The site on 7,8-dihydroneopterin aldolase from Bacillales posed a problem of mixed chemistry. Its helices and loops presented leucine, valine, phenylalanine and proline side chains among several glutamates and an arginine, so a nanobody had to cover nonpolar surface while accommodating charges of both signs.

The target sequence: MDKIFVEGMRFYGYHGAYRAENELGQRFNADVVLEMDTRNAASTDELEDTVNYALVYSLAQEIIEGDAVQLVETLANRLADRLLEVFPPVQGVTVKVTKPDPPIHGHYNAVAVEVSRERRRNEH

The starting nanobody: EVQLVESGGGVVQPGGSLRLSCVASRIGYRLLIVAWYRQTPGNQRDWLATITINGQTWYADSVKGRFTVSRDNAKNTVYLQMNSLRPEDTALYYCRDLIREYWGQGTLVTVSS

A model of the two together, with the target as the first chain:
Amino acid sequence: MDKIFVEGMRFYGYHGAYRAENELGQRFNADVVLEMDTRNAASTDELEDTVNYALVYSLAQEIIEGDAVQLVETLANRLADRLLEVFPPVQGVTVKVTKPDPPIHGHYNAVAVEVSRERRRNEH
Amino acid sequence: EVQLVESGGGVVQPGGSLRLSCVASRIGYRLLIVAWYRQTPGNQRDWLATITINGQTWYADSVKGRFTVSRDNAKNTVYLQMNSLRPEDTALYYCRDLIREYWGQGTLVTVSS
Repeated sequence: MDKIFVEGMRFYGYHGAYRAENELGQRFNADVVLEMDTRNAASTDELEDTVNYALVYSLAQEIIEGDAVQLVETLANRLADRLLEVFPPVQGVTVKVTKPDPPIHGHYNAVAVEVSRERRRNEH
Repeated sequence: EVQLVESGGGVVQPGGSLRLSCVASRIGYRLLIVAWYRQTPGNQRDWLATITINGQTWYADSVKGRFTVSRDNAKNTVYLQMNSLRPEDTALYYCRDLIREYWGQGTLVTVSS
């Protein structure tokens, strides 16, 4: 299955289990991989035969810069489910949401959650 | 808060046509991705068609060839043109903003002889 990558999306949000996270916010990164057959789009060379990645960005922005949740898992799962719901040609999706500078004690490069979803057969 | 508003529902004979409209309640709210759904009593809402701001469209198999989704970006309005209507198309029709998940209140379409 062909893959379309929308990587390095950078957002600012107020998600977290700690009050400081909810009050001060922090950076969140999102990386999205869409699985779909690209051959039809290649044969027609029409934007309408593929997924417009600017709309992928808009959907990610709505979720990650929207109402605060506690868990990065919630963001990643929600975005994955929404991508499949919104874009019928997409057969599978992988979403990674990263806190590059988590405000917790310790020396981390980042904390991230990656989830994968596949479209159920015969469903839209 | 933004709501979507459907209009254009009504009673039509089998084989007839009807055009539904969908607008946002707030001036200046951009409809980036809009989908149409319909619902009969006791059932879940069924997806029918989706249109993006750039004119990309997708259709459910049950309506492909009979229904056409379109938009007029100058009016920030999305349309559902329904042709060759059948009694089975009788339902409450909704539009939905797929980015923010706003729904309309629905407009009733009745197809009867």

Residues were numbered sequentially along each chain, not by an antibody scheme. All structures were predicted, and every effect on binding was judged from a model's assessment of the interface, with nothing measured. Each variant was made from the best design so far, called the reference.

The first change was W58I in CDR2, where the binder's Trp58 lay against Phe87, Pro88 and Pro89 of a target loop. Computed binding went down sharply. The nanobody could no longer be placed with confidence, so there were no new contacts to read. A broad indole suits phenylalanine and proline rings, and isoleucine probably could not cover the same surface.

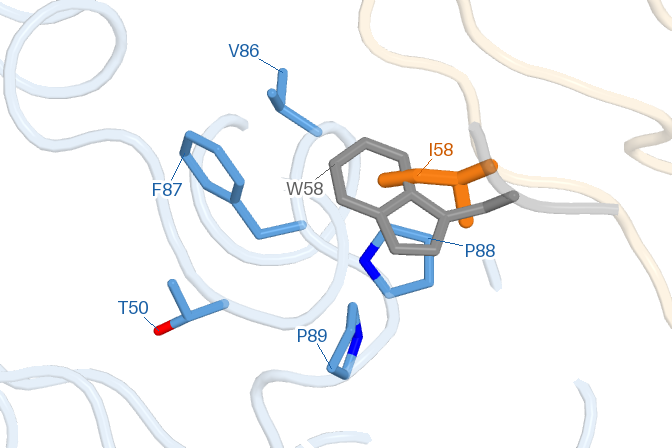
W58I, with the old side chain in gray, the new one in orange, and target residues including Phe87, Pro88 and Pro89 in blue. The close-ups each come from a single predicted structure, whose polar contacts are dashed; the description keeps to bonds found in a majority of the models.

Q56A shortened a CDR2 glutamine that rested on the target's Glu48 and hydrogen-bonded to the backbone of Glu48 and Thr50. The variant was a better predicted binder and became the reference. Ala56 still touched Glu48, and the binder's Asn54 now reached target Leu47. A small side chain may have let the loop settle more favorably, outweighing the lost hydrogen bonds.

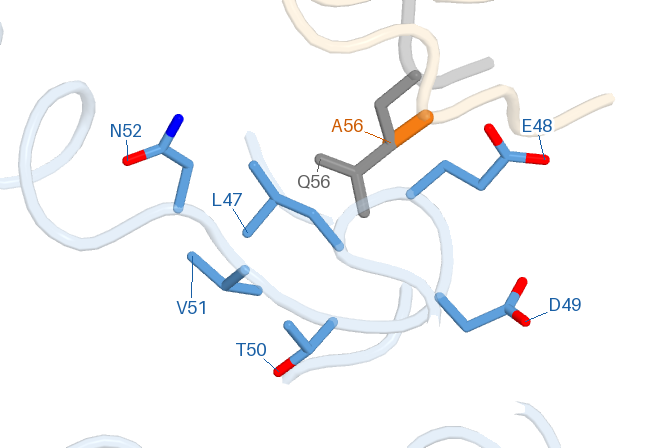
Q56A beside the target loop from Leu47 to Asn52.

N54D and G55H were made together in CDR2. Asn54 had touched target Leu47 and hydrogen-bonded to target Asn52, while Gly55 only grazed target Glu48. Computed binding went up, and both changes were carried forward alongside Q56A. Asp54 kept the old contacts and also packed against Asn52, whereas His55 remained marginal. The closer fit at position 54 was a plausible cause, but the two effects were not separated.

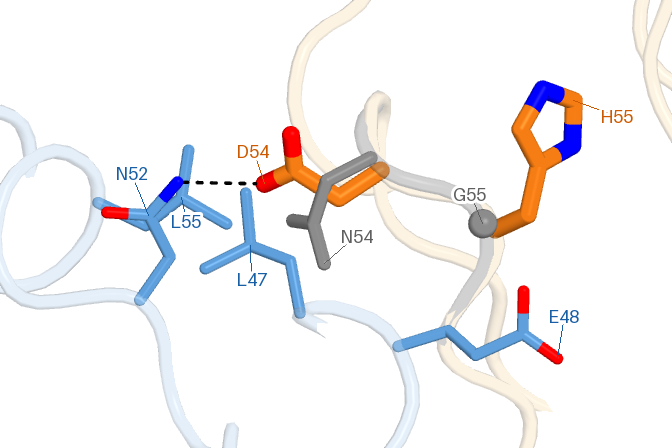
N54D and G55H with target Leu47, Glu48, Asn52 and Leu55.

In CDR3, R96D reversed the charge of an arginine that formed a salt bridge with target Glu85 while lying near the like-charged target Arg82. This gave a far poorer predicted binder. Asp96 found no stable partner, and packing was lost between binder Asp54 and target Asn52 and between binder Trp58 and target Phe87. The bridge to Glu85 apparently mattered more than any repulsion from Arg82.

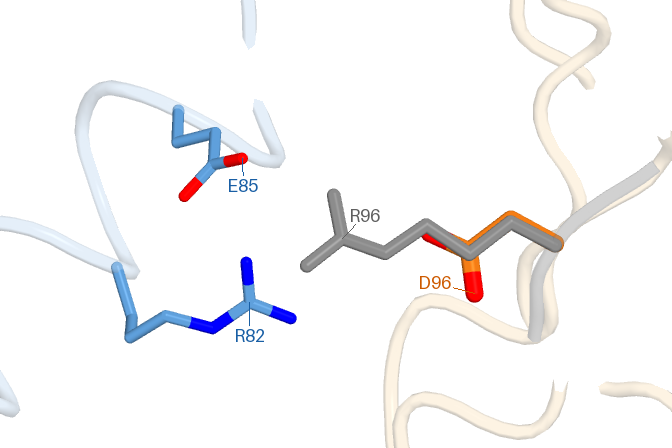
R96D near target Arg82 and Glu85.

The next variant combined D54A, at the residue that met target Leu47 and Asn52, with R96M, at the partner of target Glu85. Computed binding fell steeply. Ala54 only brushed target Glu48 and Asn52, and Met96 held no lasting contact. The binder's Ile33 also left target Leu55, and its Glu101 came near the like-charged Glu85. With a hydrogen bond and a salt bridge removed at once, either loss could have contributed.

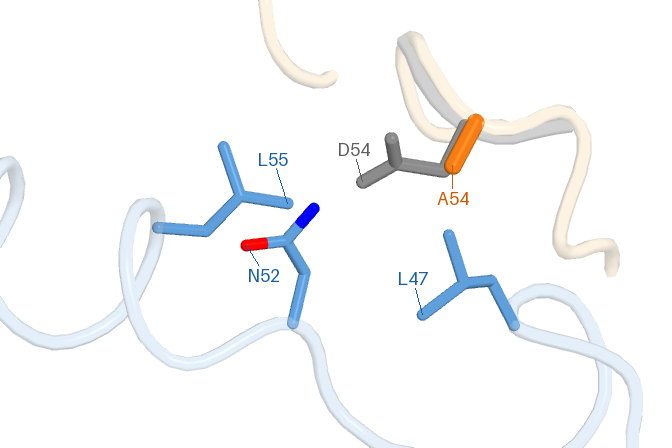
D54A with target Leu47, Asn52 and Leu55.

A56Y and R100V replaced the alanine resting on target Glu48 and a CDR3 arginine that lay along target Glu62 and formed a salt bridge with it. The result was a much poorer predicted binder, with no reliable placement on the target. Added bulk in CDR2, the missing charge pair, or both might have been responsible.

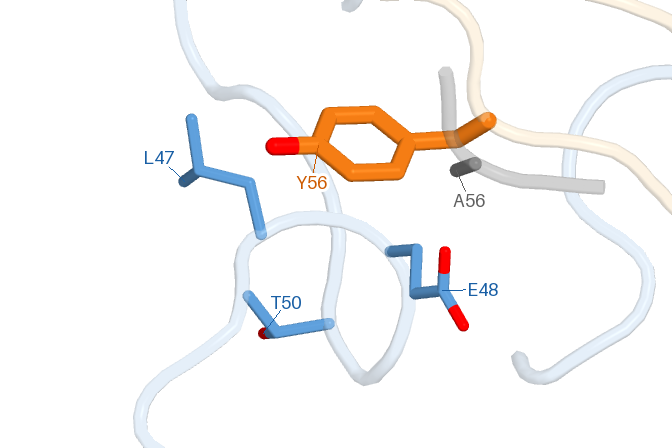
A56Y beside target Leu47, Glu48 and Thr50.

H55L exchanged the CDR2 histidine that grazed target Glu48 for a nonpolar residue. Computed binding was essentially unchanged, and the reference kept histidine. The new leucine made the same faint contact, suggesting that this side chain sat at the rim of the interface and contributed little.

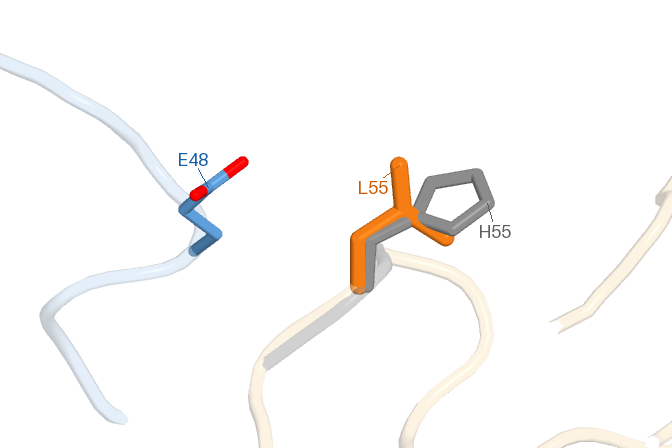
H55L next to target Glu48.

T52I altered the CDR2 threonine that sat against the target's helical Leu55. Computed binding dropped a long way, and the model gave no trustworthy arrangement of the complex. Although isoleucine would seem a natural partner for leucine, the position may have lacked room for a larger residue or depended on the threonine hydroxyl to shape the loop.

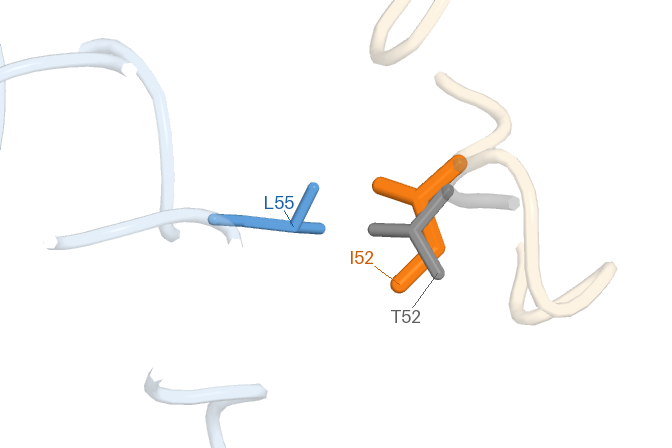
T52I facing target Leu55.

D54Q was paired with R100N, changing the aspartate that engaged target Leu47 and Asn52 and the arginine bridged to target Glu62. The variant was a poorer predicted binder. Gln54 still touched Asn52 but lost the hydrogen bond and the Leu47 contact, while Asn100 touched Glu62 without a salt bridge. Simple contact seemed not to replace the specific polar interactions, though the cost could not be divided between the changes.

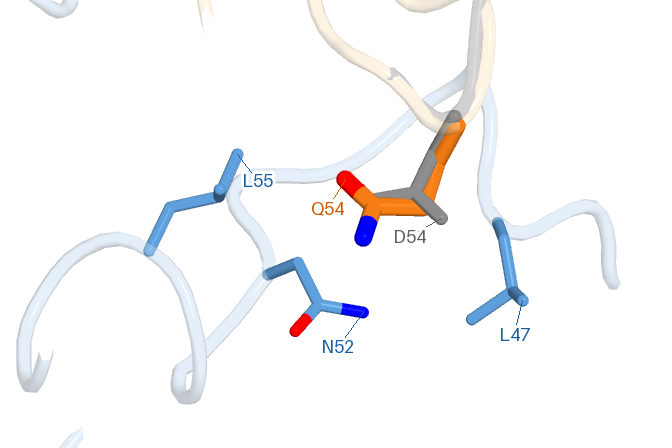
D54Q with target Leu47, Asn52 and Leu55.

T52L put a differently branched side chain in place of the threonine on target Leu55. Here computed binding went far down, and the binding geometry was again uncertain. Isoleucine and leucine are both larger than threonine and both lack its hydroxyl, so size and polarity each remained a possible explanation.

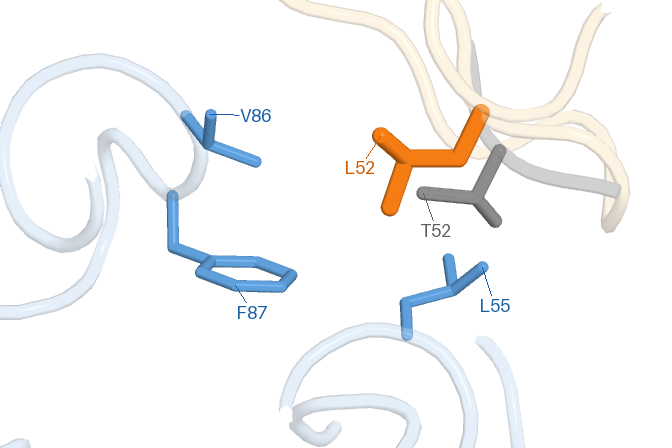
T52L among target Leu55, Val86 and Phe87.

L98I changed a CDR3 leucine whose side chain lay on target Val86 and whose backbone hydrogen-bonded to target Arg82. Computed binding went down. Ile98 retained both interactions, so the contacts did not explain the result. Branching next to the backbone may have suited the loop less well.

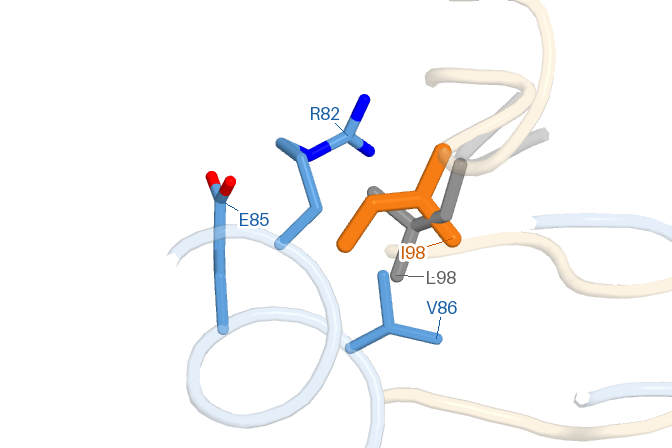
L98I with target Arg82, Glu85 and Val86.

L32F and E101V came together. Leu32 in CDR1 had skimmed target Leu55 and Ser58, and Glu101 in CDR3 had rested against target Arg82 in a salt bridge. The pair made a far poorer predicted binder. Phe32 gained firmer contact with Leu55, but Val101 scarcely reached Arg82, and binder Asp54 and Trp58 stopped packing against target Asn52 and Phe87, respectively. The lost bridge was a likely contributor, although the phenylalanine could not be ruled out.

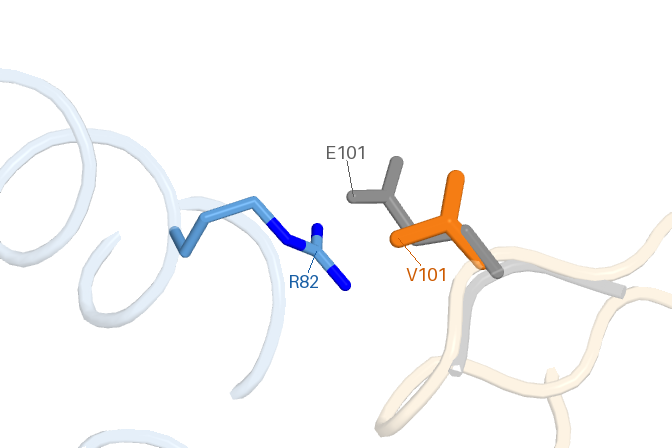
E101V next to target Arg82.

L98V shortened the leucine that contacted target Val86 and Arg82. A large fall in computed binding followed. Val98 kept the Val86 contact and the backbone hydrogen bond, but the binder's Glu101 no longer packed against Arg82. Valine shares isoleucine's branching near the backbone and has less reach, which may have shifted the neighboring part of CDR3.

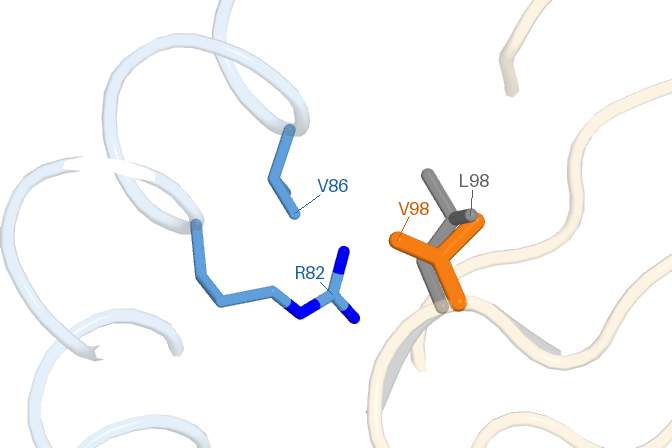
L98V with target Arg82 and Val86.

In CDR1, I33P replaced an isoleucine that spanned target Leu55, Val86 and Phe87. The variant was a much poorer predicted binder. Pro33 touched only Val86, and the packing of binder Asp54 against target Asn52 and binder Trp58 against Phe87 disappeared. Proline probably left the nonpolar patch underfilled, and its constrained backbone may have added to the cost.

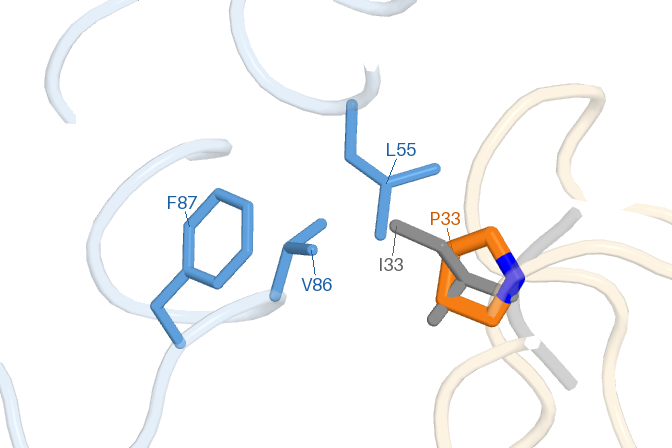
I33P facing target Leu55, Val86 and Phe87.

I53G removed a CDR2 side chain in faint contact with target Leu55, while L98R placed a charge at the position touching target Val86 and Arg82. Computed binding decreased. Gly53 had no consistent contact. Arg98 stayed on Val86 and bridged to target Glu85, but binder Arg96 lost its own bridge to that glutamate. The backbone hydrogen bond to Arg82 passed to binder Ile99, which left target Ser58, and framework Trp47 picked up target His124. The new arginine seemed to displace an existing charge pair, though the glycine could also have loosened CDR2.

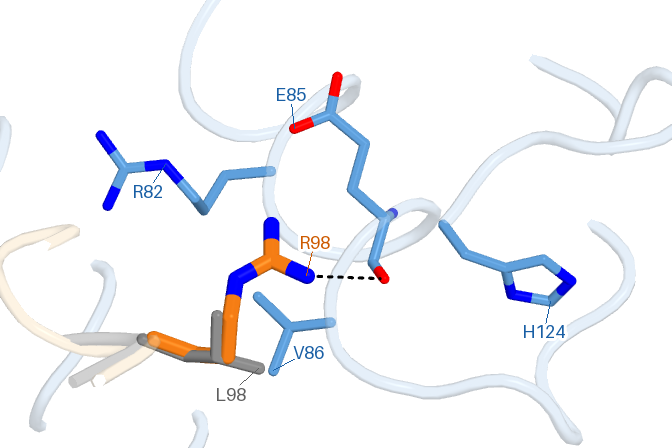
L98R with target Arg82, Glu85, Val86 and His124.

A56Y was then made alone, at the alanine touching target Glu48. Computed binding went down markedly. Tyr56 contacted target Leu47, Glu48 and Asn52, but binder Asp54 lost its packing against Leu47 and Asn52, and binder Trp58 came away from target Phe87. The ring appeared to crowd out its neighbor, consistent with the earlier gain from alanine. Tyrosine alone thus sufficed for a large loss, leaving the effect of its former companion R100V unknown.

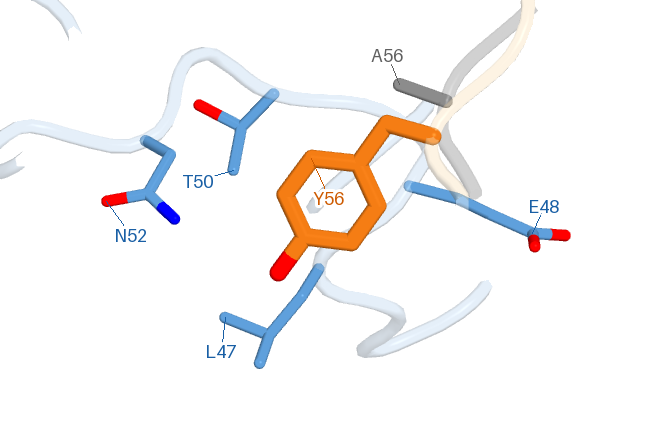
A56Y with target Leu47, Glu48, Thr50 and Asn52.

E101Y substituted an aromatic ring for the glutamate paired with target Arg82. This was a far poorer predicted binder than the reference. Tyr101 lay against Arg82 and target Glu85 and hydrogen-bonded to the latter. Binder Ile99 gained a backbone hydrogen bond to Arg82, and binder Arg96 was no longer close to that like charge. These apparent gains seemingly could not repay the lost salt bridge, a reading that also fitted the variant containing E101V.

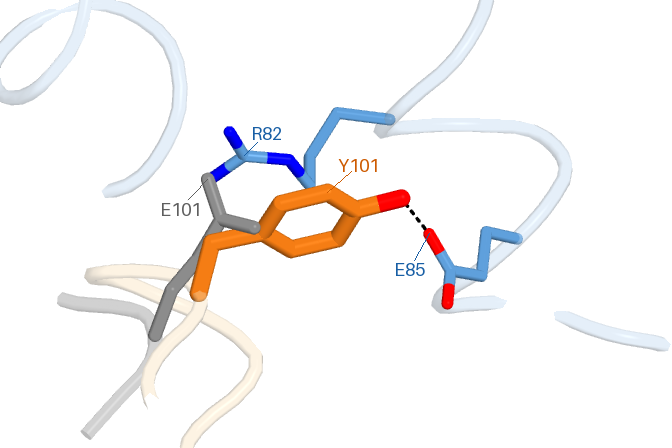
E101Y beside target Arg82 and Glu85.

L98M introduced an unbranched side chain at the leucine that touched target Val86 and bonded through its backbone to target Arg82. Computed binding went up, making this variant the reference. Met98 preserved both interactions and extended onto target Glu85, although binder Glu101 now also lay near that acid. A flexible, uncharged chain probably followed the helix surface better than the branched residues did, without competing with binder Arg96 as arginine had appeared to.

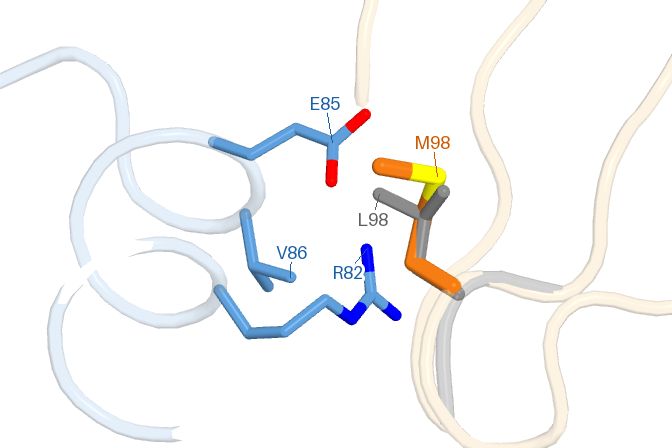
L98M with target Arg82, Glu85 and Val86.

The best design overall carried N54D, G55H, Q56A and L98M. It was a far better predicted binder than the starting nanobody, and its interface was modelled with confidence.

Its sequence: EVQLVESGGGVVQPGGSLRLSCVASRIGYRLLIVAWYRQTPGNQRDWLATITIDHATWYADSVKGRFTVSRDNAKNTVYLQMNSLRPEDTALYYCRDMIREYWGQGTLVTVSS

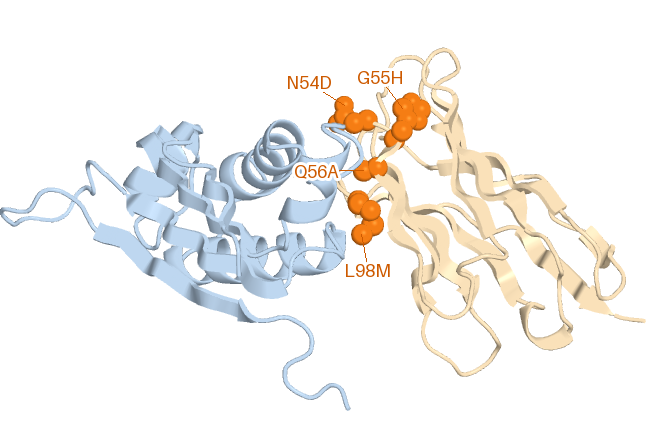
The final complex, with the target in pale blue, the binder in pale orange and the side chains that differ from the start as orange spheres.

The predictions favored a binder that covered the target's nonpolar surface with closely fitting shapes: isoleucine at 33 across target Leu55, Val86 and Phe87, a broad tryptophan at 58 on target Phe87 to Pro89, and a compact threonine at 52 against target Leu55. Binder Trp47 on target Pro88 and binder Ile99 on target Ser58, Leu59 and Glu62 completed this surface, but were never varied. Beside the target loop from Leu47 to Asn52, the preferred arrangement was a small residue at binder position 56 and a short hydrogen-bonding one at 54, while 55 accepted histidine or leucine.

In CDR3, the predictions favored flexible, nonpolar methionine at 98 and complementary charges, with Arg96 facing target Glu85, Glu101 facing target Arg82 and, less certainly, Arg100 facing target Glu62. They disfavored larger aliphatic residues at 52, a bulky ring at 56, proline at 33, isoleucine at 58, branching near the backbone at 98, and giving up a salt bridge for additional packing.